Questions at an Interface: A Nanobody Against a DUF4286 Domain-Containing Protein

Target, a DUF4286 domain-containing protein from Flavobacteriales: MIYYNVTINIDQTVEQTWLSWMQNKHIAEVLATGLFQQARMVKIKTDQADGSTSYAVQYTADSMDDLDQYYREHAPRLREEGLQLFGDKMLAFRTELEHISDHYPQK

Starting nanobody, numbered straight along its chain: QVQLVESGGGLVRTGGSLRLSCAASGSLSTDNYYKWYRQAPGLQREWIATIINEDYTRYASSVEGRFTGSRENEETVYLYLNNLEPEDTAVYYCEVFDLEASESYWGQGTQVTVSS

In silico complex, binder last:
Amino acid sequence: MIYYNVTINIDQTVEQTWLSWMQNKHIAEVLATGLFQQARMVKIKTDQADGSTSYAVQYTADSMDDLDQYYREHAPRLREEGLQLFGDKMLAFRTELEHISDHYPQK
Amino acid sequence: QVQLVESGGGLVRTGGSLRLSCAASGSLSTDNYYKWYRQAPGLQREWIATIINEDYTRYASSVEGRFTGSRENEETVYLYLNNLEPEDTAVYYCEVFDLEASESYWGQGTQVTVSS
Repeated sequence: MIYYNVTINIDQTVEQTWLSWMQNKHIAEVLATGLFQQARMVKIKTDQADGSTSYAVQYTADSMDDLDQYYREHAPRLREEGLQLFGDKMLAFRTELEHISDHYPQK
Repeated sequence: QVQLVESGGGLVRTGGSLRLSCAASGSLSTDNYYKWYRQAPGLQREWIATIINEDYTRYASSVEGRFTGSRENEETVYLYLNNLEPEDTAVYYCEVFDLEASESYWGQGTQVTVSS
């Protein structure tokens, strides 16, 4: 199991539109590729002096093969969509995470 | 149901200017953004501008510095075309994306023709 984690720093001038776009359009388009099982979006709760806010979206893929297919066949088009809307007001950092283990409280 | 109508196209000489309008009618939410595109005969449609809000507009490099987009309100945007060249000849389209409805709406286009 691979997590494709995208950390996004978004400028306050476009943050509201970007949030709506992510939740109502872009995440659905990424999932519609059929290469991810689900996505989780979170806000990174850190105060920023420049008025920007950071978020993360974590997409779950079955394998690196599926993620590599996403990179070849879909990522350029989907990334271009965000660039056309937000330009340098949206900065993205991408990491590939391999699931190791989950842990739960004991009683 | 939302309809978009572009207007303001026409025939203009090289170096001339035009103002294009895009007017929405119907049940458009206040949470939206507009894009401008153009398509010359035999070519693929080209993105040229995005209007996010009154404070932020983006342009393709091919038109930056010559074209200016603006938003009058949630239902009306403009595209000012300056220093037009024959290469700017195309049908110009606007698109609005309603973020609440998760729907895109397109106009029929307005022709811009730039003569030598």

Structures and outcomes alike are computed: a structure prediction model's score for the interface, not a laboratory assay, decides whether a mutant is called favored or disfavored, and whether any of these designs really binds is unknown.

1. Y33 sits in CDR1 of the binder. What happens if this aromatic residue becomes a longer, positively charged one, in the swap Y33R?

Prediction: Y33R is strongly disfavored by the calculation, and the starting design remains the incumbent. In that design, Y33 lies against the target's W21 and L85, an aromatic and an aliphatic side chain. With arginine there, the model no longer settles on a binding pose it trusts, so no replacement contacts can be read. A likely reason is that a charged side chain suits this greasy pair less well than an aromatic ring does.

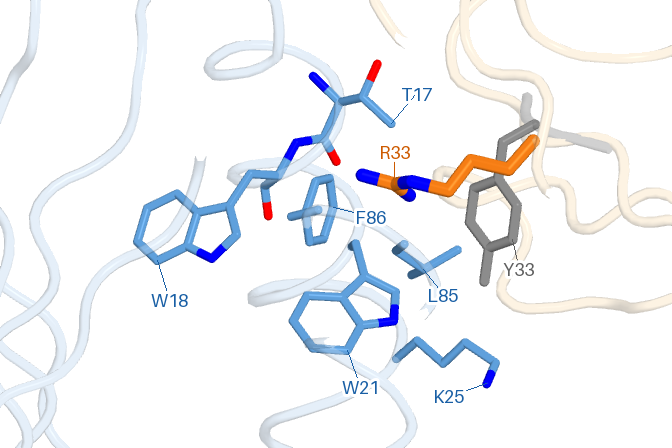
Y33R laid onto the incumbent's pose, near target residues W21, K25 and L85, with the old side chain gray, the new one orange and the target's residues blue. Throughout, dashed lines are the polar contacts of just the one model drawn; the discussion ignores those that don't recur across predictions.

2. Now three swaps arrive together, one in CDR1 and two in CDR2: Y33N/T50P/Y56W. Can the interface absorb a small polar residue, a proline and a larger aromatic all at once?

Prediction: the triple mutant is strongly disfavored, and the incumbent stands. Before the change, Y33 covers the target's W21 and L85. T50 hydrogen-bonds to the backbone of Q84 and touches L85, while Y56 rests on V14, F86 and K89 and hydrogen-bonds to the backbone of F86. None of these contacts can be confirmed afterwards, because the predicted pose is unreliable. Proline has no side-chain hydroxyl to replace threonine's, which may contribute, but the three swaps are not separated here and none can be singled out.

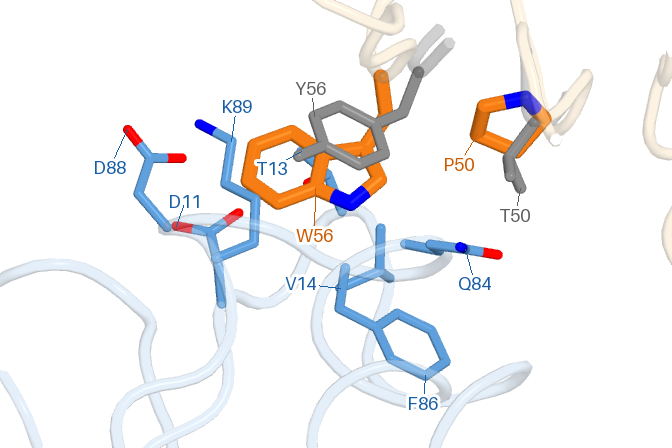
Y56W and T50P laid onto the incumbent's pose, beside target residues V14, Q84, F86 and K89.

3. R58, also in CDR2, is long and charged. Would a compact, greasy residue do its job, as in R58V?

Prediction: no, R58V is strongly disfavored, and the incumbent is unchanged. R58 hydrogen-bonds to the backbone of the target's L83 and lies along F86 and G87. The valine mutant gives no dependable pose, so its own contacts stay unknown. The simplest inference is that valine's side chain cannot form a hydrogen bond, leaving the L83 backbone without its partner.

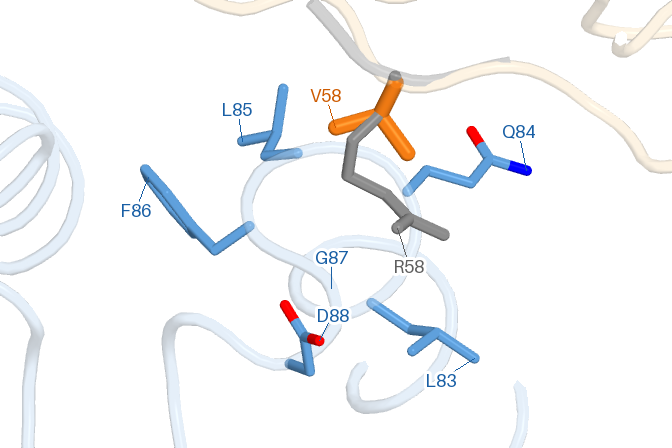
R58V laid onto the incumbent's pose, with target residues L83, F86 and G87 nearby.

4. Consider Y33R again, this time with two CDR3 swaps beside it: Y33R/L99S/E100N. Does the company change the answer?

Prediction: this mutant too is strongly disfavored, and the incumbent holds. Y33 touches W21 and L85 as before. L99 covers the target's S20 and W21, and its backbone hydrogen-bonds to N24. E100 has no lasting contact with the target. All three replacements leave the model unsure of the pose. Since Y33R is strongly disfavored alone, it could account for the result by itself; what L99S and E100N add cannot be told from this trial.

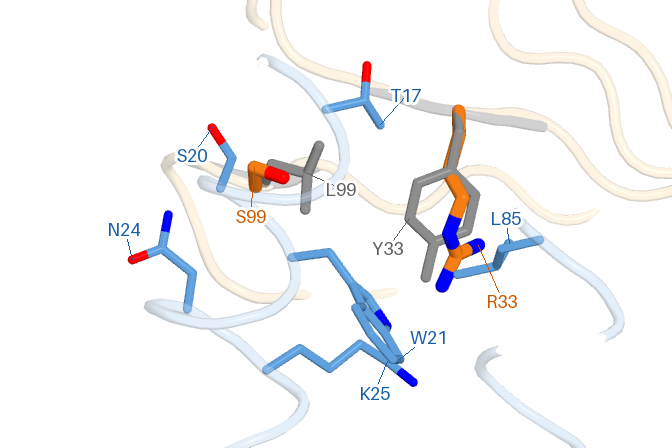
Y33R and L99S laid onto the incumbent's pose, facing target residues S20, W21, N24 and L85.

5. If charge is a poor fit at position 33, what about keeping the ring and removing only its hydroxyl, with Y33F?

Prediction: Y33F is disfavored, though less severely than Y33R, and the incumbent is kept. The pose survives, and F33 still lies against the target's W21 and L85, exactly the pair that Y33 touches. The listed contacts therefore do not explain the drop. The one chemical difference is the lost hydroxyl, so tyrosine's polar end may matter here as well as its ring, but that is an inference.

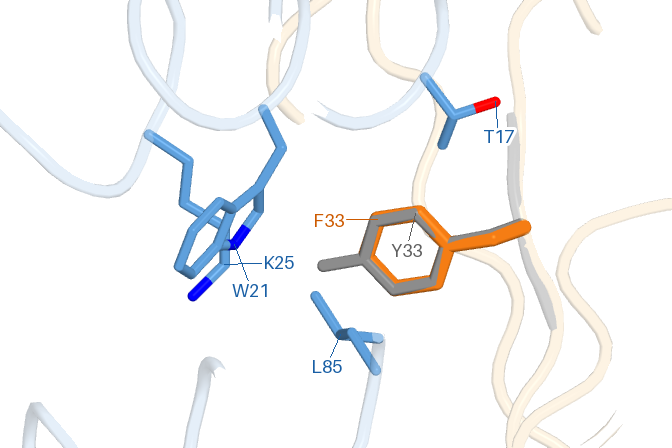
Y33F beside target residues W21, K25 and L85.

6. K35 is a CDR1 lysine with a leucine for a neighbor. Would a fully hydrophobic side chain serve better, as in K35F?

Prediction: K35F is strongly disfavored, and the incumbent stays. K35 does two things at once: it hydrogen-bonds to the target's Q84 and lies against L85. With phenylalanine, no trustworthy pose emerges. Phenylalanine could in principle still meet L85, but its side chain cannot hydrogen-bond to Q84, and that loss is the likeliest reason the contacts offer.

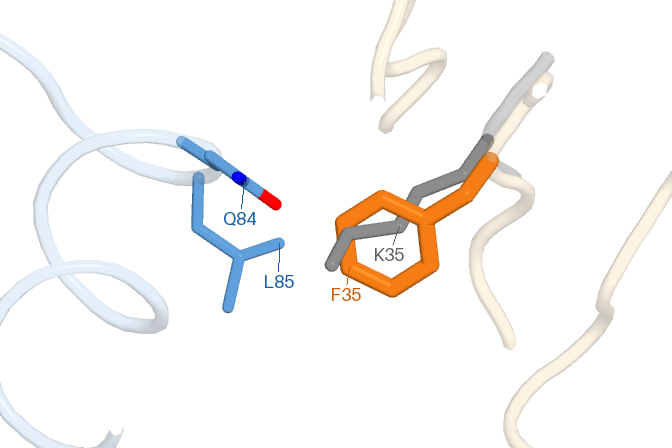
K35F with target residues Q84 and L85.

7. Three gentler swaps now fall in CDR2: I52L/N53T/Y56F. One reshapes an aliphatic side chain, one exchanges a polar residue for another, and one removes a hydroxyl. What should we expect?

Prediction: the triple mutant is favored by the calculation and becomes the new incumbent. L52 keeps all of I52's neighbors on the target: V14, T17, L85 and F86. N53 gives up its hydrogen bond to the backbone of T13, and T53 makes only light contact with T13 and T17. F56 still covers V14, F86 and K89 but loses the hydrogen bond to the backbone of F86. Two hydrogen bonds disappear while the outcome improves, so the contacts do not explain the gain, nor do they show which swap brings it.

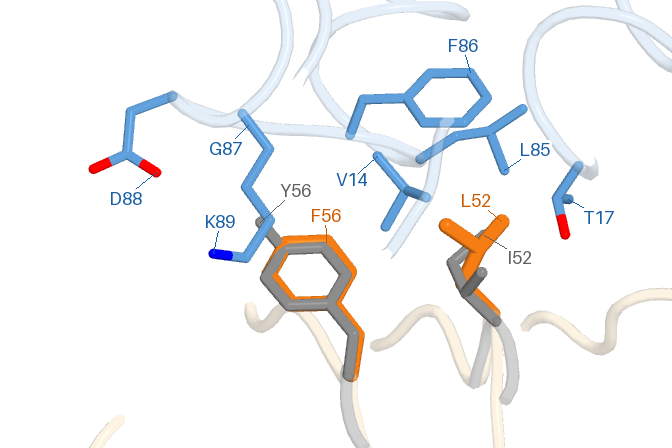
Y56F and I52L among target residues V14, T17, L85, F86 and K89.

8. Suppose the hydroxyl at position 56 returns, while CDR2 loses a side chain and CDR3 loses an aromatic ring: T50G/F56Y/F97M. Does the restored hydrogen bond pay off?

Prediction: this mutant is disfavored, and the incumbent from the previous trial stays. Y56 does recover its hydrogen bond to the backbone of F86, and M97 still touches the target's K25, as F97 does. G50, however, has no lasting contact, where T50 hydrogen-bonds to the backbone of Q84 and meets L85. Elsewhere, Y33 loses a hydrogen bond to K25 and L52 loses its contact with V14. These losses fit the outcome, glycine having no side chain to replace threonine's, but the three swaps cannot be weighed separately.

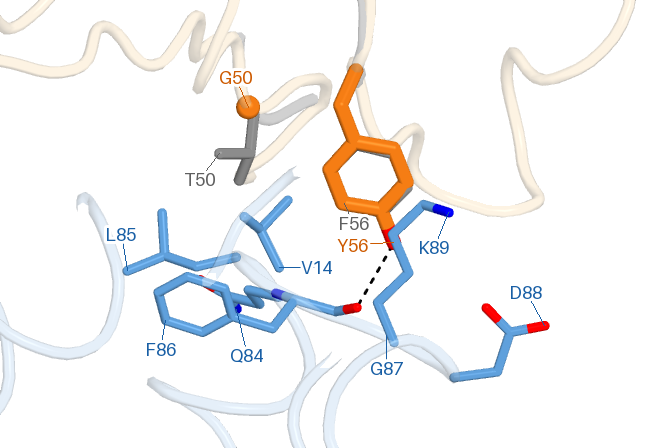
F56Y and T50G near target residues V14, Q84, L85, F86 and K89.

9. L52 in CDR2 has four neighbors on the target. Would a much larger aromatic residue, L52W, fill that space better?

Prediction: L52W is strongly disfavored, and the incumbent remains. L52 touches V14, T17, L85 and F86, a mostly hydrophobic group. Tryptophan is hydrophobic too, yet the model finds no pose it is sure of. Size is the natural suspect: the space that accepts leucine may not accept so bulky a side chain.

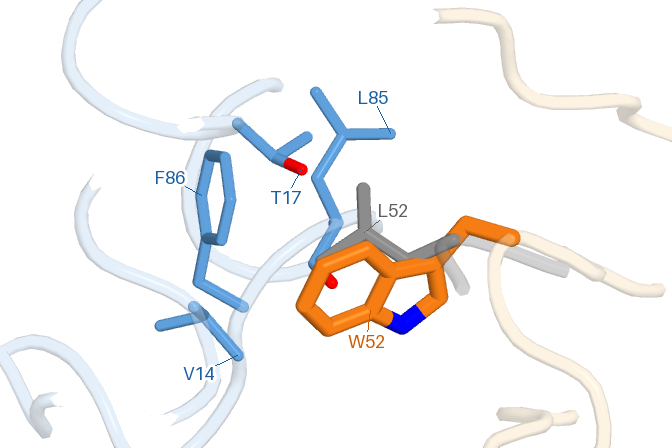
L52W with target residues V14, T17, L85 and F86.

10. F97 in CDR3 meets just one target residue, K25. Can so modest a contact be replaced by proline, with F97P?

Prediction: F97P is strongly disfavored, and the incumbent does not move. F97 rests against the target's K25; once proline replaces it, the predicted pose loses its certainty. Proline lacks the aromatic ring and also restricts the backbone, so either the lost contact or a disturbed loop could be responsible. The contacts cannot decide between them.

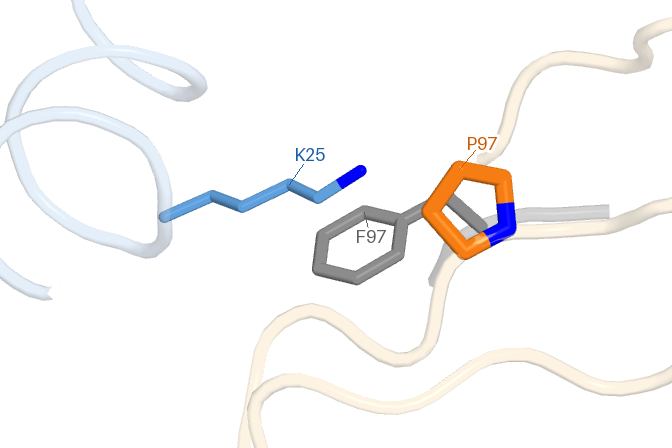
F97P laid onto the incumbent's pose, close to target residue K25.

11. What if proline goes to position 52 instead, together with two CDR3 swaps, in L52P/F97L/S102G?

Prediction: strongly disfavored again, with the incumbent retained. L52 contributes its contacts with V14, T17, L85 and F86, F97 its contact with K25, and S102 a hydrogen bond to the backbone of the target's N24. After the swaps, none of these can be placed with confidence. Glycine has no side chain with which to repeat serine's hydrogen bond, and proline is a smaller, stiffer residue than leucine. Either could hurt, but the trial does not divide the blame.

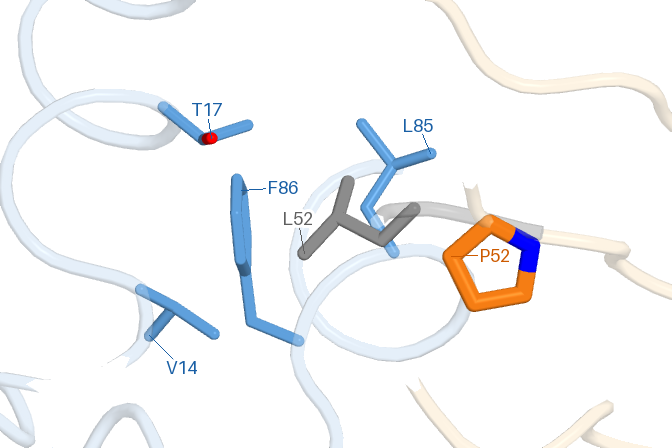
L52P beside target residues V14, T17, L85 and F86.

12. Now a mild pair: T57S in CDR2 and F97Y in CDR3, or T57S/F97Y. One trims a methyl group and the other adds a hydroxyl to a ring. Is either enough to register?

Prediction: the pair is favored, and this mutant becomes the incumbent. Position 57 has no lasting target contact before or after. Y97 touches the target's K25 just as F97 does. On paper the interface looks the same, so the contacts do not account for the gain. A tyrosine's polar hydroxyl may suit a site beside a charged lysine, but T57S comes along with it and the credit stays shared.

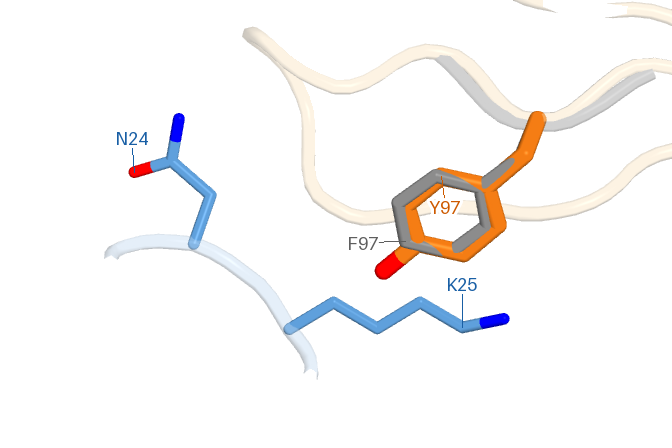
F97Y near target residues N24 and K25.

13. Return to R58, where valine fares badly. Does the position need arginine's charge and length, or would a short, neutral, polar residue do, as in R58N?

Prediction: R58N is favored, and it takes over as the incumbent. R58 hydrogen-bonds to the backbone of L83 and lies against the target's Q84 and G87. N58 keeps the L83 hydrogen bond and adds one to the backbone of Q84, while the contact with G87 goes. Elsewhere, the backbone hydrogen bond from L99 to N24 is lost. Set beside R58V, the result suggests that hydrogen-bonding ability matters here more than positive charge.

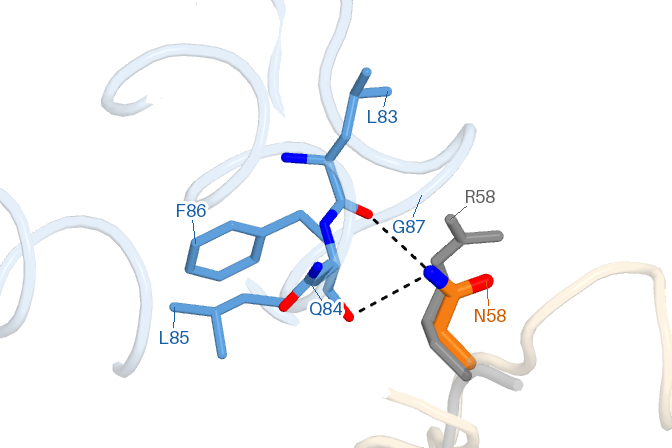
R58N with target residues L83, Q84 and G87.

14. How would this interface take several charges at once, in Y33K/T50E/T53K?

Prediction: the mutant is strongly disfavored, and the incumbent stands. Y33 covers W21 and L85 and hydrogen-bonds to the target's K25. T50 hydrogen-bonds to the backbone of Q84 and meets L85, and T53 only brushes T13 and T17. With all three charged, the model cannot commit to a pose. K33 would bring a positive charge near K25, which is also positive, a plausible source of trouble, though the trial does not isolate it.

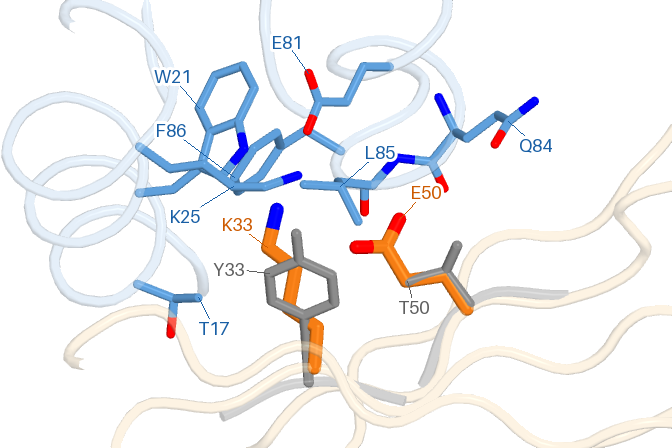
Y33K and T50E laid onto the incumbent's pose, around target residues W21, K25, Q84 and L85.

15. Tryptophan is a poor replacement for L52. Is methionine, flexible and closer to leucine in size, a safer one, in L52M?

Prediction: L52M is disfavored, though less sharply than L52W, and the incumbent is kept. M52 still reaches T17, L85 and F86 but gives up V14, and Y33 loses its hydrogen bond to K25. Both losses fit the weaker result. Methionine is hydrophobic, so greasiness alone does not seem to be enough; side-chain shape probably counts too.

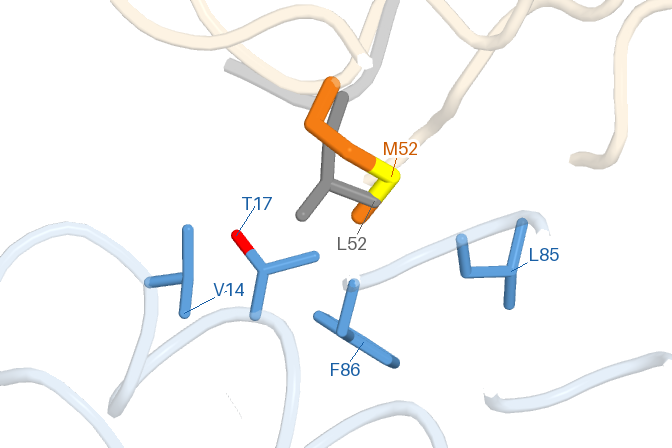
L52M among target residues V14, T17, L85 and F86.

16. Last, L99 in CDR3. Could a negative charge find a use there, with K25 in the neighborhood, as in L99D?

Prediction: L99D is strongly disfavored, and the incumbent is unchanged. L99 lies against the target's S20 and W21. With aspartate, the pose can no longer be trusted, and no compensating contact can be claimed. The probable reason is that a small charged side chain is a poor substitute for a hydrophobic one against W21.

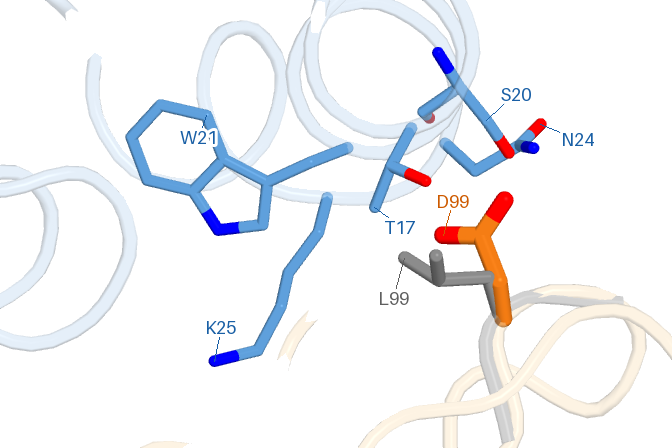
L99D laid onto the incumbent's pose, facing target residues S20, W21, N24 and K25.

The incumbent left standing is the overall best, the mutant that joins I52L/N53T/Y56F, T57S/F97Y and R58N, and it is strongly favored over the starting design.

Final design: QVQLVESGGGLVRTGGSLRLSCAASGSLSTDNYYKWYRQAPGLQREWIATILTEDFSNYASSVEGRFTGSRENEETVYLYLNNLEPEDTAVYYCEVYDLEASESYWGQGTQVTVSS

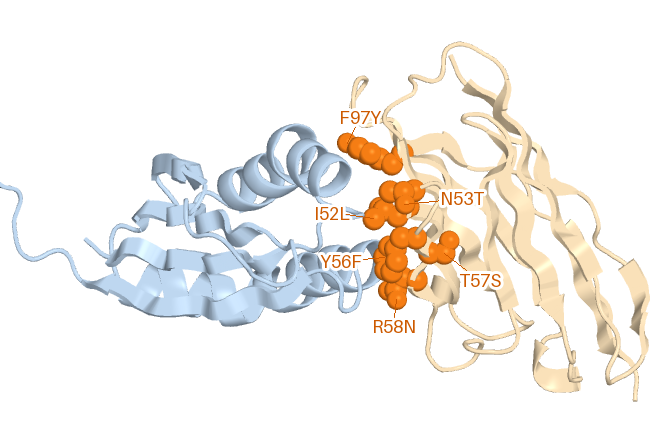
The whole final complex, with the target pale blue, the binder pale orange, and the side chains that differ from the start shown as orange spheres.

What, then, does this target want from a binder? The predictions favor a hydrophobic core with well-placed polar partners. Position 33 should stay tyrosine, against W21 and L85: phenylalanine is disfavored and arginine strongly so, while asparagine and lysine appear only in failing groups. Position 52 wants a leucine-sized aliphatic residue facing V14, T17, L85 and F86; tryptophan and methionine each fall short alone, and proline does so in company. Position 99 wants a hydrophobic residue against S20 and W21, and certainly not aspartate.

The polar partners matter as well. Position 35 favors lysine, which serves both Q84 and L85. Position 58 favors a side chain that can hydrogen-bond to the L83 backbone, and asparagine does better than arginine, whereas valine fails. Threonine at 50 looks worth keeping for Q84 and L85, since proline, glycine and glutamate all appear in disfavored mutants, though never alone.

Two aromatic positions carry more doubt. Phenylalanine at 56, over V14, F86 and K89, and tyrosine at 97, beside K25, both belong to favored groups, but neither is tested by itself. Proline at 97 is clearly one to avoid. D31, which hydrogen-bonds to S20, and W47, which touches Q84, are never varied, so their importance remains an open question. Above all, the predictions advise against putting charge where the binder meets W21, and against judging a swap by its hydrogen bonds alone: one favored mutant loses two of them.